The target is the phage XkdN-like tail assembly chaperone (TAC) from Paenibacillus aquistagni: MNRDPRLTLADLVAKKLQKQEKKRKTKDYFVPSLEGNVLIEQPEEAIVLKSMDMMGDGNLTSIVAAYDYLIYNSIAVFRDPELHKEYEIIDPIDIVSALLELNERFQIGEAITKMSGIEDLGNDVKN

The starting binder is a nanobody, numbered sequentially along its chain: DVQLVESGGGLVQPGGSLRLSCAASESDLSIYPIAWYRQGPGEQRELVAVIATDGGTLYADSVKGRFTISRDNAKNMVYLLMSNLRPEDTAVYYCNRPLRGPWGQGTQVTVSS

Co-folded model of the target and the binder:
């Protein structure tokens, strides 16, 4: 069965609104050090790509910074200004290391990339 | 196509040891951080160990003191030495660059008496 072979500009504009309204994946994730769940929301693709760029030279500091960036942008409660105030956070990204142990940061980061479909796409053969 | 290939898995008794290998066909592993992950039946893939380009290492709490990640740049290999293995270590083990695909097929480790 063929799809409509020719999309109009109006059709493509309408697809933008449909895509913007698409429900993003969410996942409850148990965090042992916090003894509770956080809600992970699928980040925008640009956030995932930025975290990969932050990996940079591949030293441990850059790897951890990339995971922290990804986590910060995927867990809405970590972005709450009241939480930052209570934890005396100056740089917002530092909430991640304030709340999570290092092993948890890696594990949550990998869970987020799995939600984002990057791992599924990586199995395809490249041209 | 660039892919990391895992090997060295097998069946081993509790308390035993295995060394897993991570090789690349077309890339220099010395310039990339490499991590080992594992996935048990019906579970999410979880971190086991990381080795950074500068030699820094990180381990999951469940494997600290029992597993050692290492890099041999002359052989272009990353290894995971697993000692004092437990049934709970049974999983498919994968190596990959942190936050990157593609994932290989992995190598099965089965710890059973």
């Amino acid at each position: 069965m063929n799809r409509d072979p020719r999309l109009t500009l109006a059709d493509l504009v309408a697809k933008k609104l449909q895509k913007q309204e698409k429900k993003r994946k969410t996942k409850d994730y148990f965090v042992p050090s916090l003894e509770g769940n956080v809600l992970i929301e699928q980040p925008e693709e640009a956030i995932v790509l930025k975290s990969m760029d932050m990996m940079g030279d591949g030293n441990l500091t850059s790897i951890v910074a990339a995971y922290d960036y990804l986590i910060y942008n995927s867990i809405a409660v970590f972005r709450d200004p009241e939480l930052h105030k209570e934890y005396e956070i100056i740089d917002p990204i530092d909430i991640v290391s304030a709340l999570l142990e290092l092993n948890e940061r890696f594990q949550i980061g990998e869970a987020i990339t799995k939600m984002s479909g990057i791992e599924d796409l990586g199995n395809d053969v490249k041209n | 196509d660039v892919q990391l290939v895992e090997s060295g898995g097998g069946l081993v008794q509790p308390g035993g040891s295995l060394r897993l290998s991570c090789a690349a066909s077309e890339s220099d592993l010395s310039i990339y951080p490499i991590a080992w992950y594992r996935q048990g039946p019906g579970e999410q893939r979880e971190l086991v160990a990381v080795i950074a380009t500068d030699g820094g290492t990180l381990y999951a709490d469940s494997v600290k003191g029992r597993f050692t990640i290492s890099r041999d740049n002359a052989k272009n290999m990353v290894y995971l030495l697993m000692s004092n293995l437990r049934p709970e270590d049974t999983a498919v083990y994968y190596c990959n660059r942190p936050l990157r695909g593609p994932w290989g097929q992995g190598t099965q480790v089965t710890v059973s008496s």

Every structure and outcome here comes from computational prediction, with nothing measured in an experiment.

## Design 1: L58K/P102G

Binder Leu58, in CDR2, rests against target Leu102 and Phe106, while binder Pro102, in CDR3, touches target Gly122. Bearing L58K/P102G, the nanobody is predicted to bind far less strongly than the starting design, and both edits are dropped. No reliable pose emerges. A charged lysine probably suits that hydrophobic patch poorly, and glycine may loosen CDR3, but their effects cannot be separated.

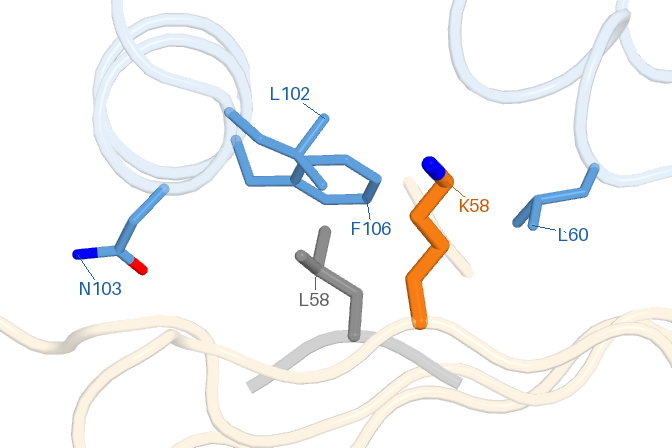
L58K near target Leu102 and Phe106, with the old side chain in gray, the new one in orange and target residues in blue. These views use one predicted model apiece and draw its polar contacts as dashes; some don't hold up in repeat predictions, and the text doesn't count them.

## Design 2: P33V

Binder Pro33, in CDR1, sits against target Gly58 and Ile63. Of the starting design and the P33V variant, the better predicted binder is the starting design. Valine touches the same two residues, so the contacts do not explain the loss. Proline's ring restricts the backbone and may hold CDR1 in a useful shape.

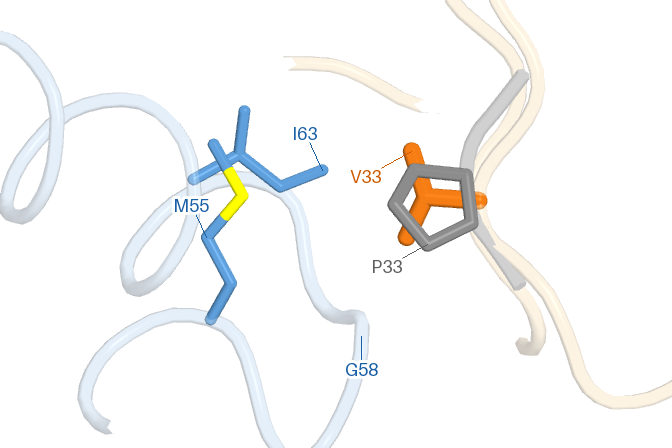
P33V beside target Met55, Gly58 and Ile63.

## Design 3: L99G/R100F

In CDR3, Leu99 nestles among target Met55, Ala66, Tyr67, Leu70 and Thr113, with a backbone hydrogen bond to target Glu110. Its neighbor Arg100 touches target Met52 and hydrogen-bonds to that residue's backbone. Following L99G/R100F, the modelled complex shows impaired binding, so neither edit is kept.

The pose shifts, and binder Thr53 gains a hydrogen bond to the backbone of target Asn59. Gly99 makes only a backbone hydrogen bond to target Tyr67, while Phe100 touches Met52 without the former bond. Emptying a largely hydrophobic pocket is a likely cost, though either edit could contribute.

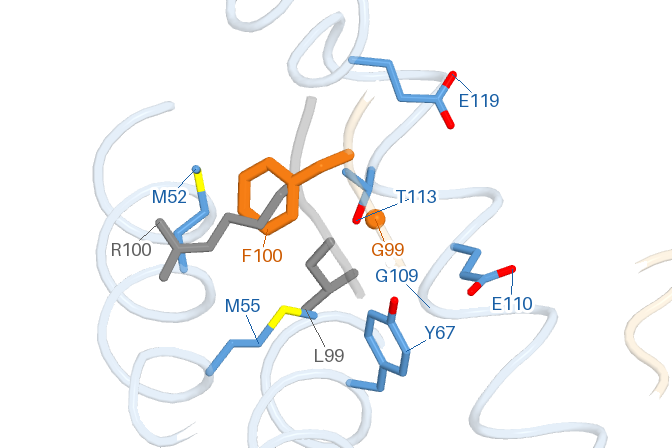
L99G/R100F with target residues including Met52, Met55, Tyr67 and Glu110.

## Design 4: P33S/P98A

Two binder prolines change here: Pro33, next to target Gly58 and Ile63, and CDR3's Pro98, next to target Met55 and Tyr67. P33S/P98A is expected to weaken the complex greatly and is set aside. The nanobody has no dependable placement on the target. Removing both rings may leave two binding loops too flexible.

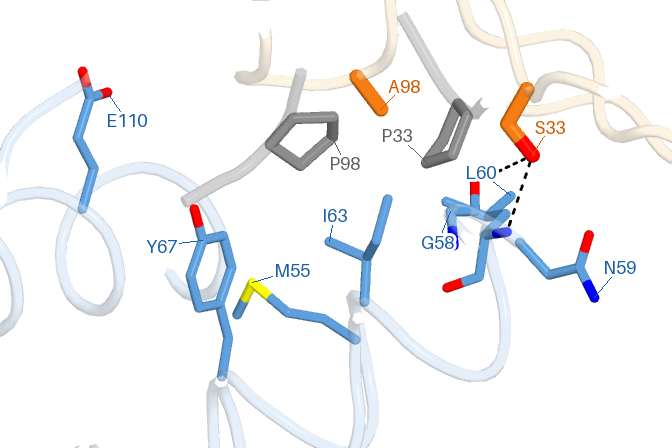
P33S/P98A near target Met55, Gly58, Ile63 and Tyr67.

## Design 5: P33T/Y59F

Threonine replaces the proline facing target Gly58 and Ile63, and CDR2's Tyr59, which has no consistent target contact, loses its hydroxyl. When P33T/Y59F is applied, binding is predicted to weaken sharply, so the starting design stays. There is no trustworthy pose to inspect. Losing Pro33 is a plausible cause, given Design 2, but an effect of Y59F cannot be excluded.

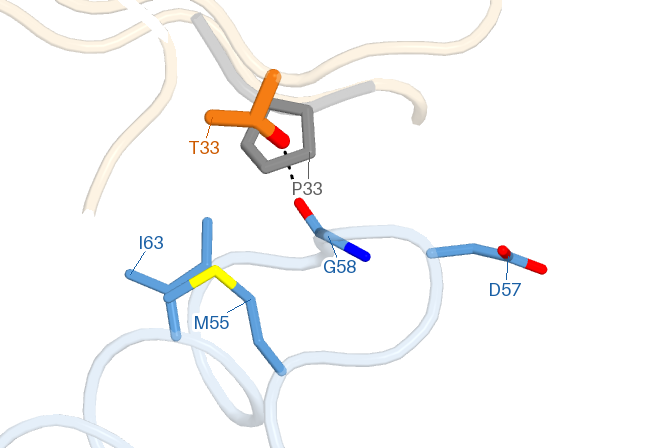
P33T alongside target Met55, Asp57, Gly58 and Ile63.

## Design 6: P98F/L99F

Binder Pro98 and Leu99 both touch target Met55 and Tyr67, and the leucine also reaches target Ala66, Leu70, Thr113 and Glu110. With phenylalanine at both positions, the nanobody is predicted to bind less strongly, and the pair is discarded.

Phe98 adds contact with target Ile63. However, Phe99 loses Ala66, Leu70 and the backbone bond to Glu110, and binder Arg100 no longer packs against target Met52. Rigid aromatic rings may fit this pocket poorly even though they are hydrophobic.

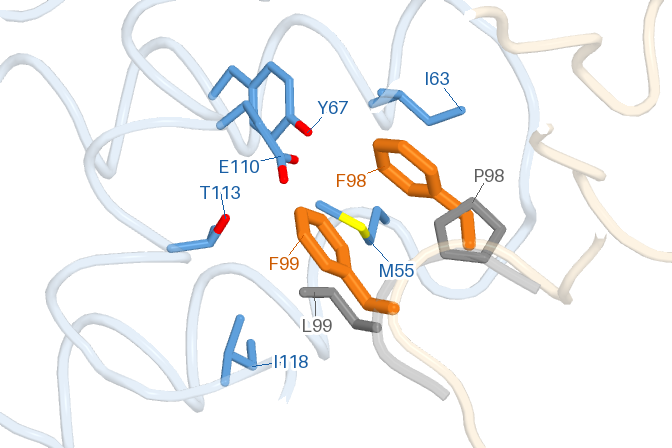
P98F/L99F near target Met55, Ile63, Tyr67 and Thr113, with the old binder laid onto the new pose.

## Design 7: P33Y/L99F

Aromatic residues replace binder Pro33, beside target Gly58 and Ile63, and binder Leu99, in the pocket around target Met55 and Tyr67. Between this variant and the starting design, the prediction favors the starting design by a wide margin. No convincing binding arrangement appears. Added bulk at two contact sites could keep the surfaces from meeting.

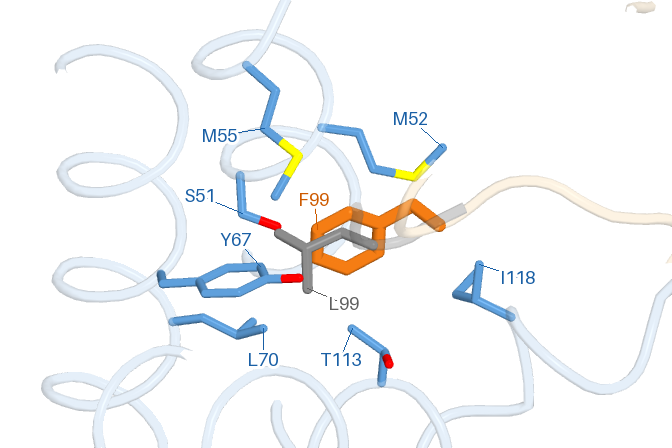
L99F among target residues including Met55, Tyr67, Leu70 and Thr113.

## Design 8: A52T

Ala52, in the binder's CDR2, lies against target Asn59 and Leu60. Following A52T, the complex shows essentially unchanged predicted binding, and alanine is retained. Threonine keeps both contacts while the pose shifts. The site seems to accommodate a slightly larger side chain without gaining from it.

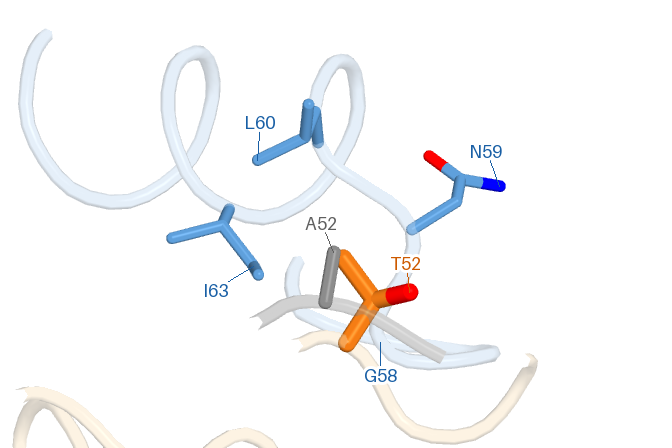
A52T next to target Gly58, Asn59, Leu60 and Ile63.

## Design 9: A52Q/L99N

Polar amides replace binder Ala52, which touches target Asn59 and Leu60, and binder Leu99, which sits in the pocket lined by target Met55, Tyr67 and Leu70. A52Q/L99N is expected to weaken the complex severely and is not adopted. The pose is too uncertain to read. Burying an amide without hydrogen-bond partners is costly, which may count against Asn99, and glutamine may also crowd position 52.

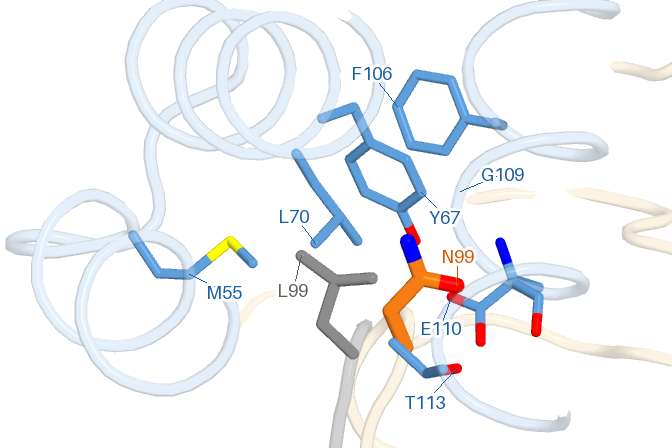
L99N near target Met55, Tyr67, Leu70 and Glu110, with the variant laid onto the earlier design's pose.

## Design 10: A52L/D54H

Both CDR2 residues face target Asn59 and Leu60, Ala52 closely and Asp54 only glancingly. When A52L/D54H is applied, modelled binding falls steeply, leaving the starting design as the best design so far. No reliable complex forms in the prediction. Leucine may be too large for a site that accepts threonine, although removing the aspartate's charge could also matter.

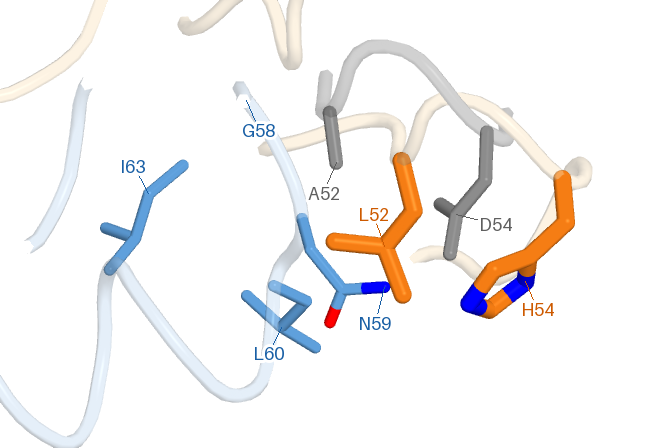
A52L/D54H beside target Gly58, Asn59, Leu60 and Ile63.

## Design 11: G56S/L99M

Gly56, in CDR2, has no lasting target contact, whereas binder Leu99 occupies the pocket around target Met55 and Tyr67. Bearing G56S/L99M, the nanobody is predicted to bind more strongly, and both edits are carried forward.

Ser56 now touches target Leu60. Met99 keeps all of leucine's partners, reaches target Ser51 and adds a backbone hydrogen bond to Tyr67. Framework Gln44 also meets target Tyr29. Flexible, unbranched methionine may follow the pocket's shape better than leucine or phenylalanine, but the gain could come from either edit.

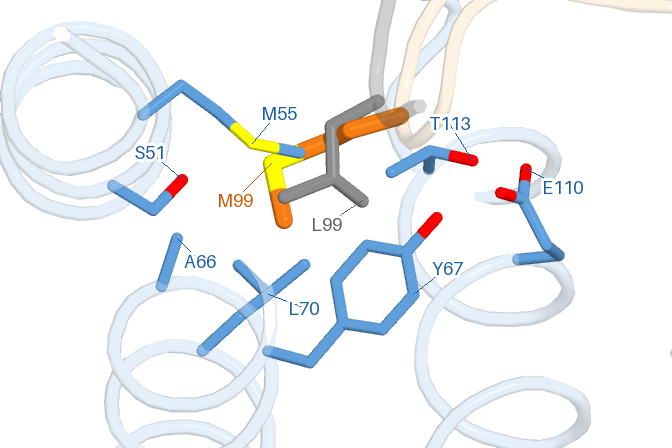
L99M among target Ser51, Met55, Ala66, Tyr67, Leu70, Glu110 and Thr113.

## Design 12: G55S

Binder Gly55, in CDR2, makes no persistent contact with the target. Of the best design so far and its G55S variant, neither is clearly the better predicted binder, so glycine stays. Serine also finds no steady partner, which probably explains the small effect. Binder Met99 loses contact with target Leu70 at no evident cost.

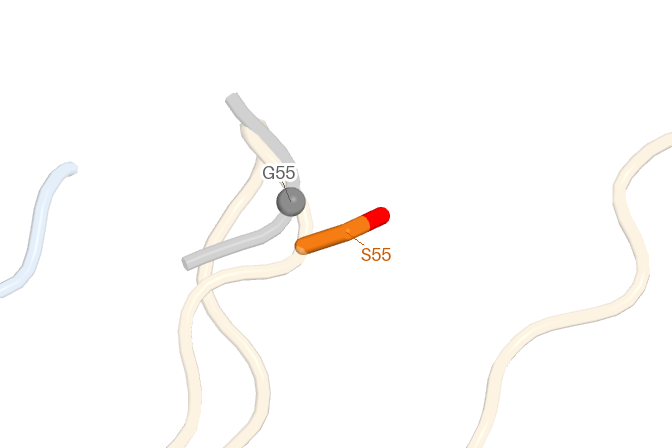
G55S, with no target residue close enough to be drawn.

## Design 13: P102H

In the best design so far, CDR3's Pro102 leans on target Asn123. Following P102H, the complex shows improved predicted binding, and the edit is kept.

His102 only grazes target Glu119, and most changes lie elsewhere. Framework Leu47 gains contact with target Asn103 and a backbone hydrogen bond to target Gln107. Against that, binder Arg45 approaches the similarly charged target Lys114, binder Tyr37 and Gln44 lose hydrogen bonds to target Glu110 and Tyr29 respectively, and binder Pro98 eases away from target Ile63. Replacing this proline may let the framework settle differently, but these mixed changes give no clear explanation.

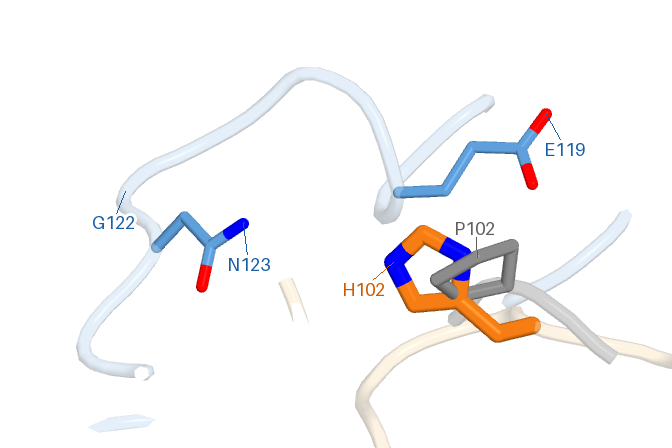
P102H near target Glu119, Gly122 and Asn123.

## Design 14: P98R

Binder Pro98 now only brushes target Met55, Ile63, Tyr67 and Glu110. P98R is expected to weaken the complex greatly relative to the best design so far, and proline stays. The variant has no credible pose. A long, charged side chain may not fit these mostly hydrophobic surroundings, or the proline may shape CDR3 despite its light contacts.

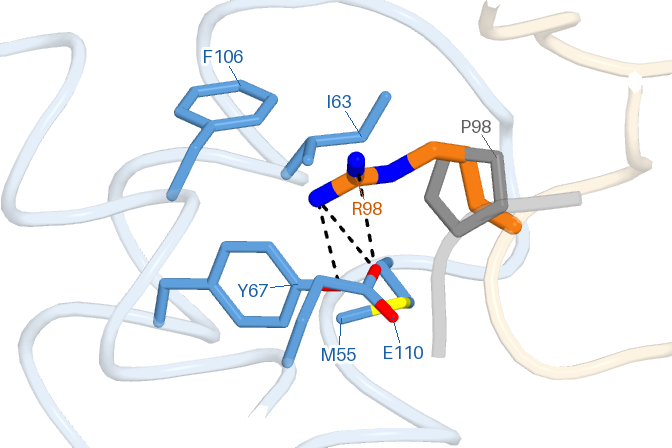
P98R with target Met55, Ile63, Tyr67, Phe106 and Glu110.

## Design 15: P33N

Binder Pro33 still rests on target Gly58 and Ile63. When P33N is applied, the hold on the target is predicted to become far weaker, so the edit is dropped.

Asn33 keeps only Ile63, and binder Leu47 loses its recently gained contacts. Binder Asp54 engages target Gly58 and Asn59, binder Tyr37 regains its bond to target Glu110, and binder Arg45 moves away from target Lys114, evidently without compensating. Together with P33V, this suggests that position 33 benefits from proline's compact, rigid ring.

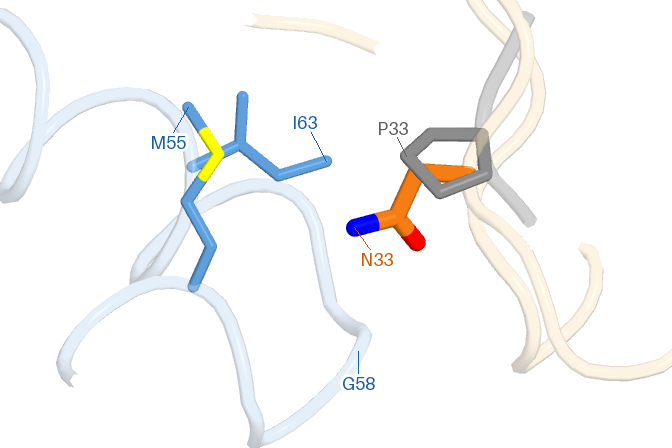
P33N beside target Met55, Gly58 and Ile63.

## Design 16: R100Y

Binder Arg100 lies against target Met52 and, in the current pose, hydrogen-bonds to the backbone of target Gly122. Bearing R100Y, the nanobody binds with about the same predicted strength, and arginine is retained. Tyrosine loses the hydrogen bond but touches both Met52 and Met55 of the target. The extra packing may offset the lost polar contact.

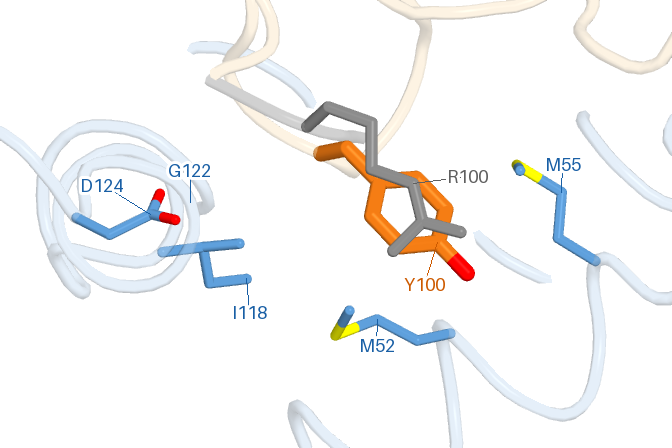
R100Y near target Met52, Met55, Ile118, Gly122 and Asp124.

## Design 17: S56R/T57I

In the best design so far, CDR2's Ser56 and Thr57 each just skim target Leu60. Of that design and the S56R/T57I variant, the better predicted binder is the variant, and both edits are kept.

Arg56 lies against Leu60 and hydrogen-bonds to target Thr61, while Ile57 has no stable target contact. Binder Thr53 gains packing with target Asp57 and a bond to the backbone of target Asn59, which binder Asp54 now also contacts. Binder Val50 loses its contact with Leu60. Arginine's long stem and polar tip plausibly suit the neighboring leucine and threonine, although Ile57 could help indirectly.

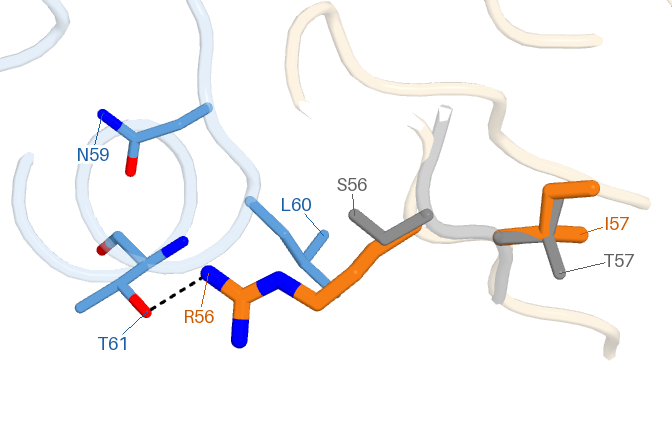
S56R/T57I beside target Asn59, Leu60 and Thr61.

## What the predictions favor

The best design overall is Design 17, which carries G56R/T57I/L99M/P102H relative to the start. It has a confidently modelled interface and is predicted to bind far better than the starting nanobody.

Its sequence is: DVQLVESGGGLVQPGGSLRLSCAASESDLSIYPIAWYRQGPGEQRELVAVIATDGRILYADSVKGRFTISRDNAKNMVYLLMSNLRPEDTAVYYCNRPMRGHWGQGTQVTVSS

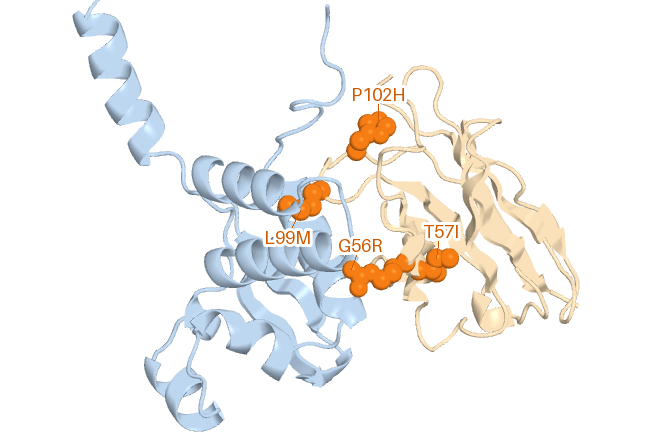
The final complex, with the target in pale blue, the binder in pale orange and side chains that differ from the start as orange spheres.

In CDR3, the predictions favor a flexible hydrophobic side chain at position 99, where methionine meets target Ser51, Met55, Ala66 and Tyr67. In CDR2, they favor a small residue at 52, alanine or threonine, beside Thr53, which bonds to the backbone of the target's Asp57–Asn59 loop. A long side chain with a polar tip at binder position 56 can engage both Leu60 and Thr61 of the target. Met99 and Arg56 each arrive with a second edit, so their individual benefits remain inferences.

The favored design also covers target Phe106 with the hydrophobic binder residues Leu47, Val50 and Leu58, and rests framework Tyr37 and Trp103 against target Glu110. Proline is preferred at binder positions 33 and 98, whereas histidine does better at 102. Serine at 55 and tyrosine at 100 are tolerated without predicted gain.

The clearest changes to avoid in the binder are replacing Pro33 and putting arginine at 98. On the less direct evidence of paired edits, the predictions also disfavor lysine at 58, glutamine or leucine at 52, and glycine, asparagine or phenylalanine at 99.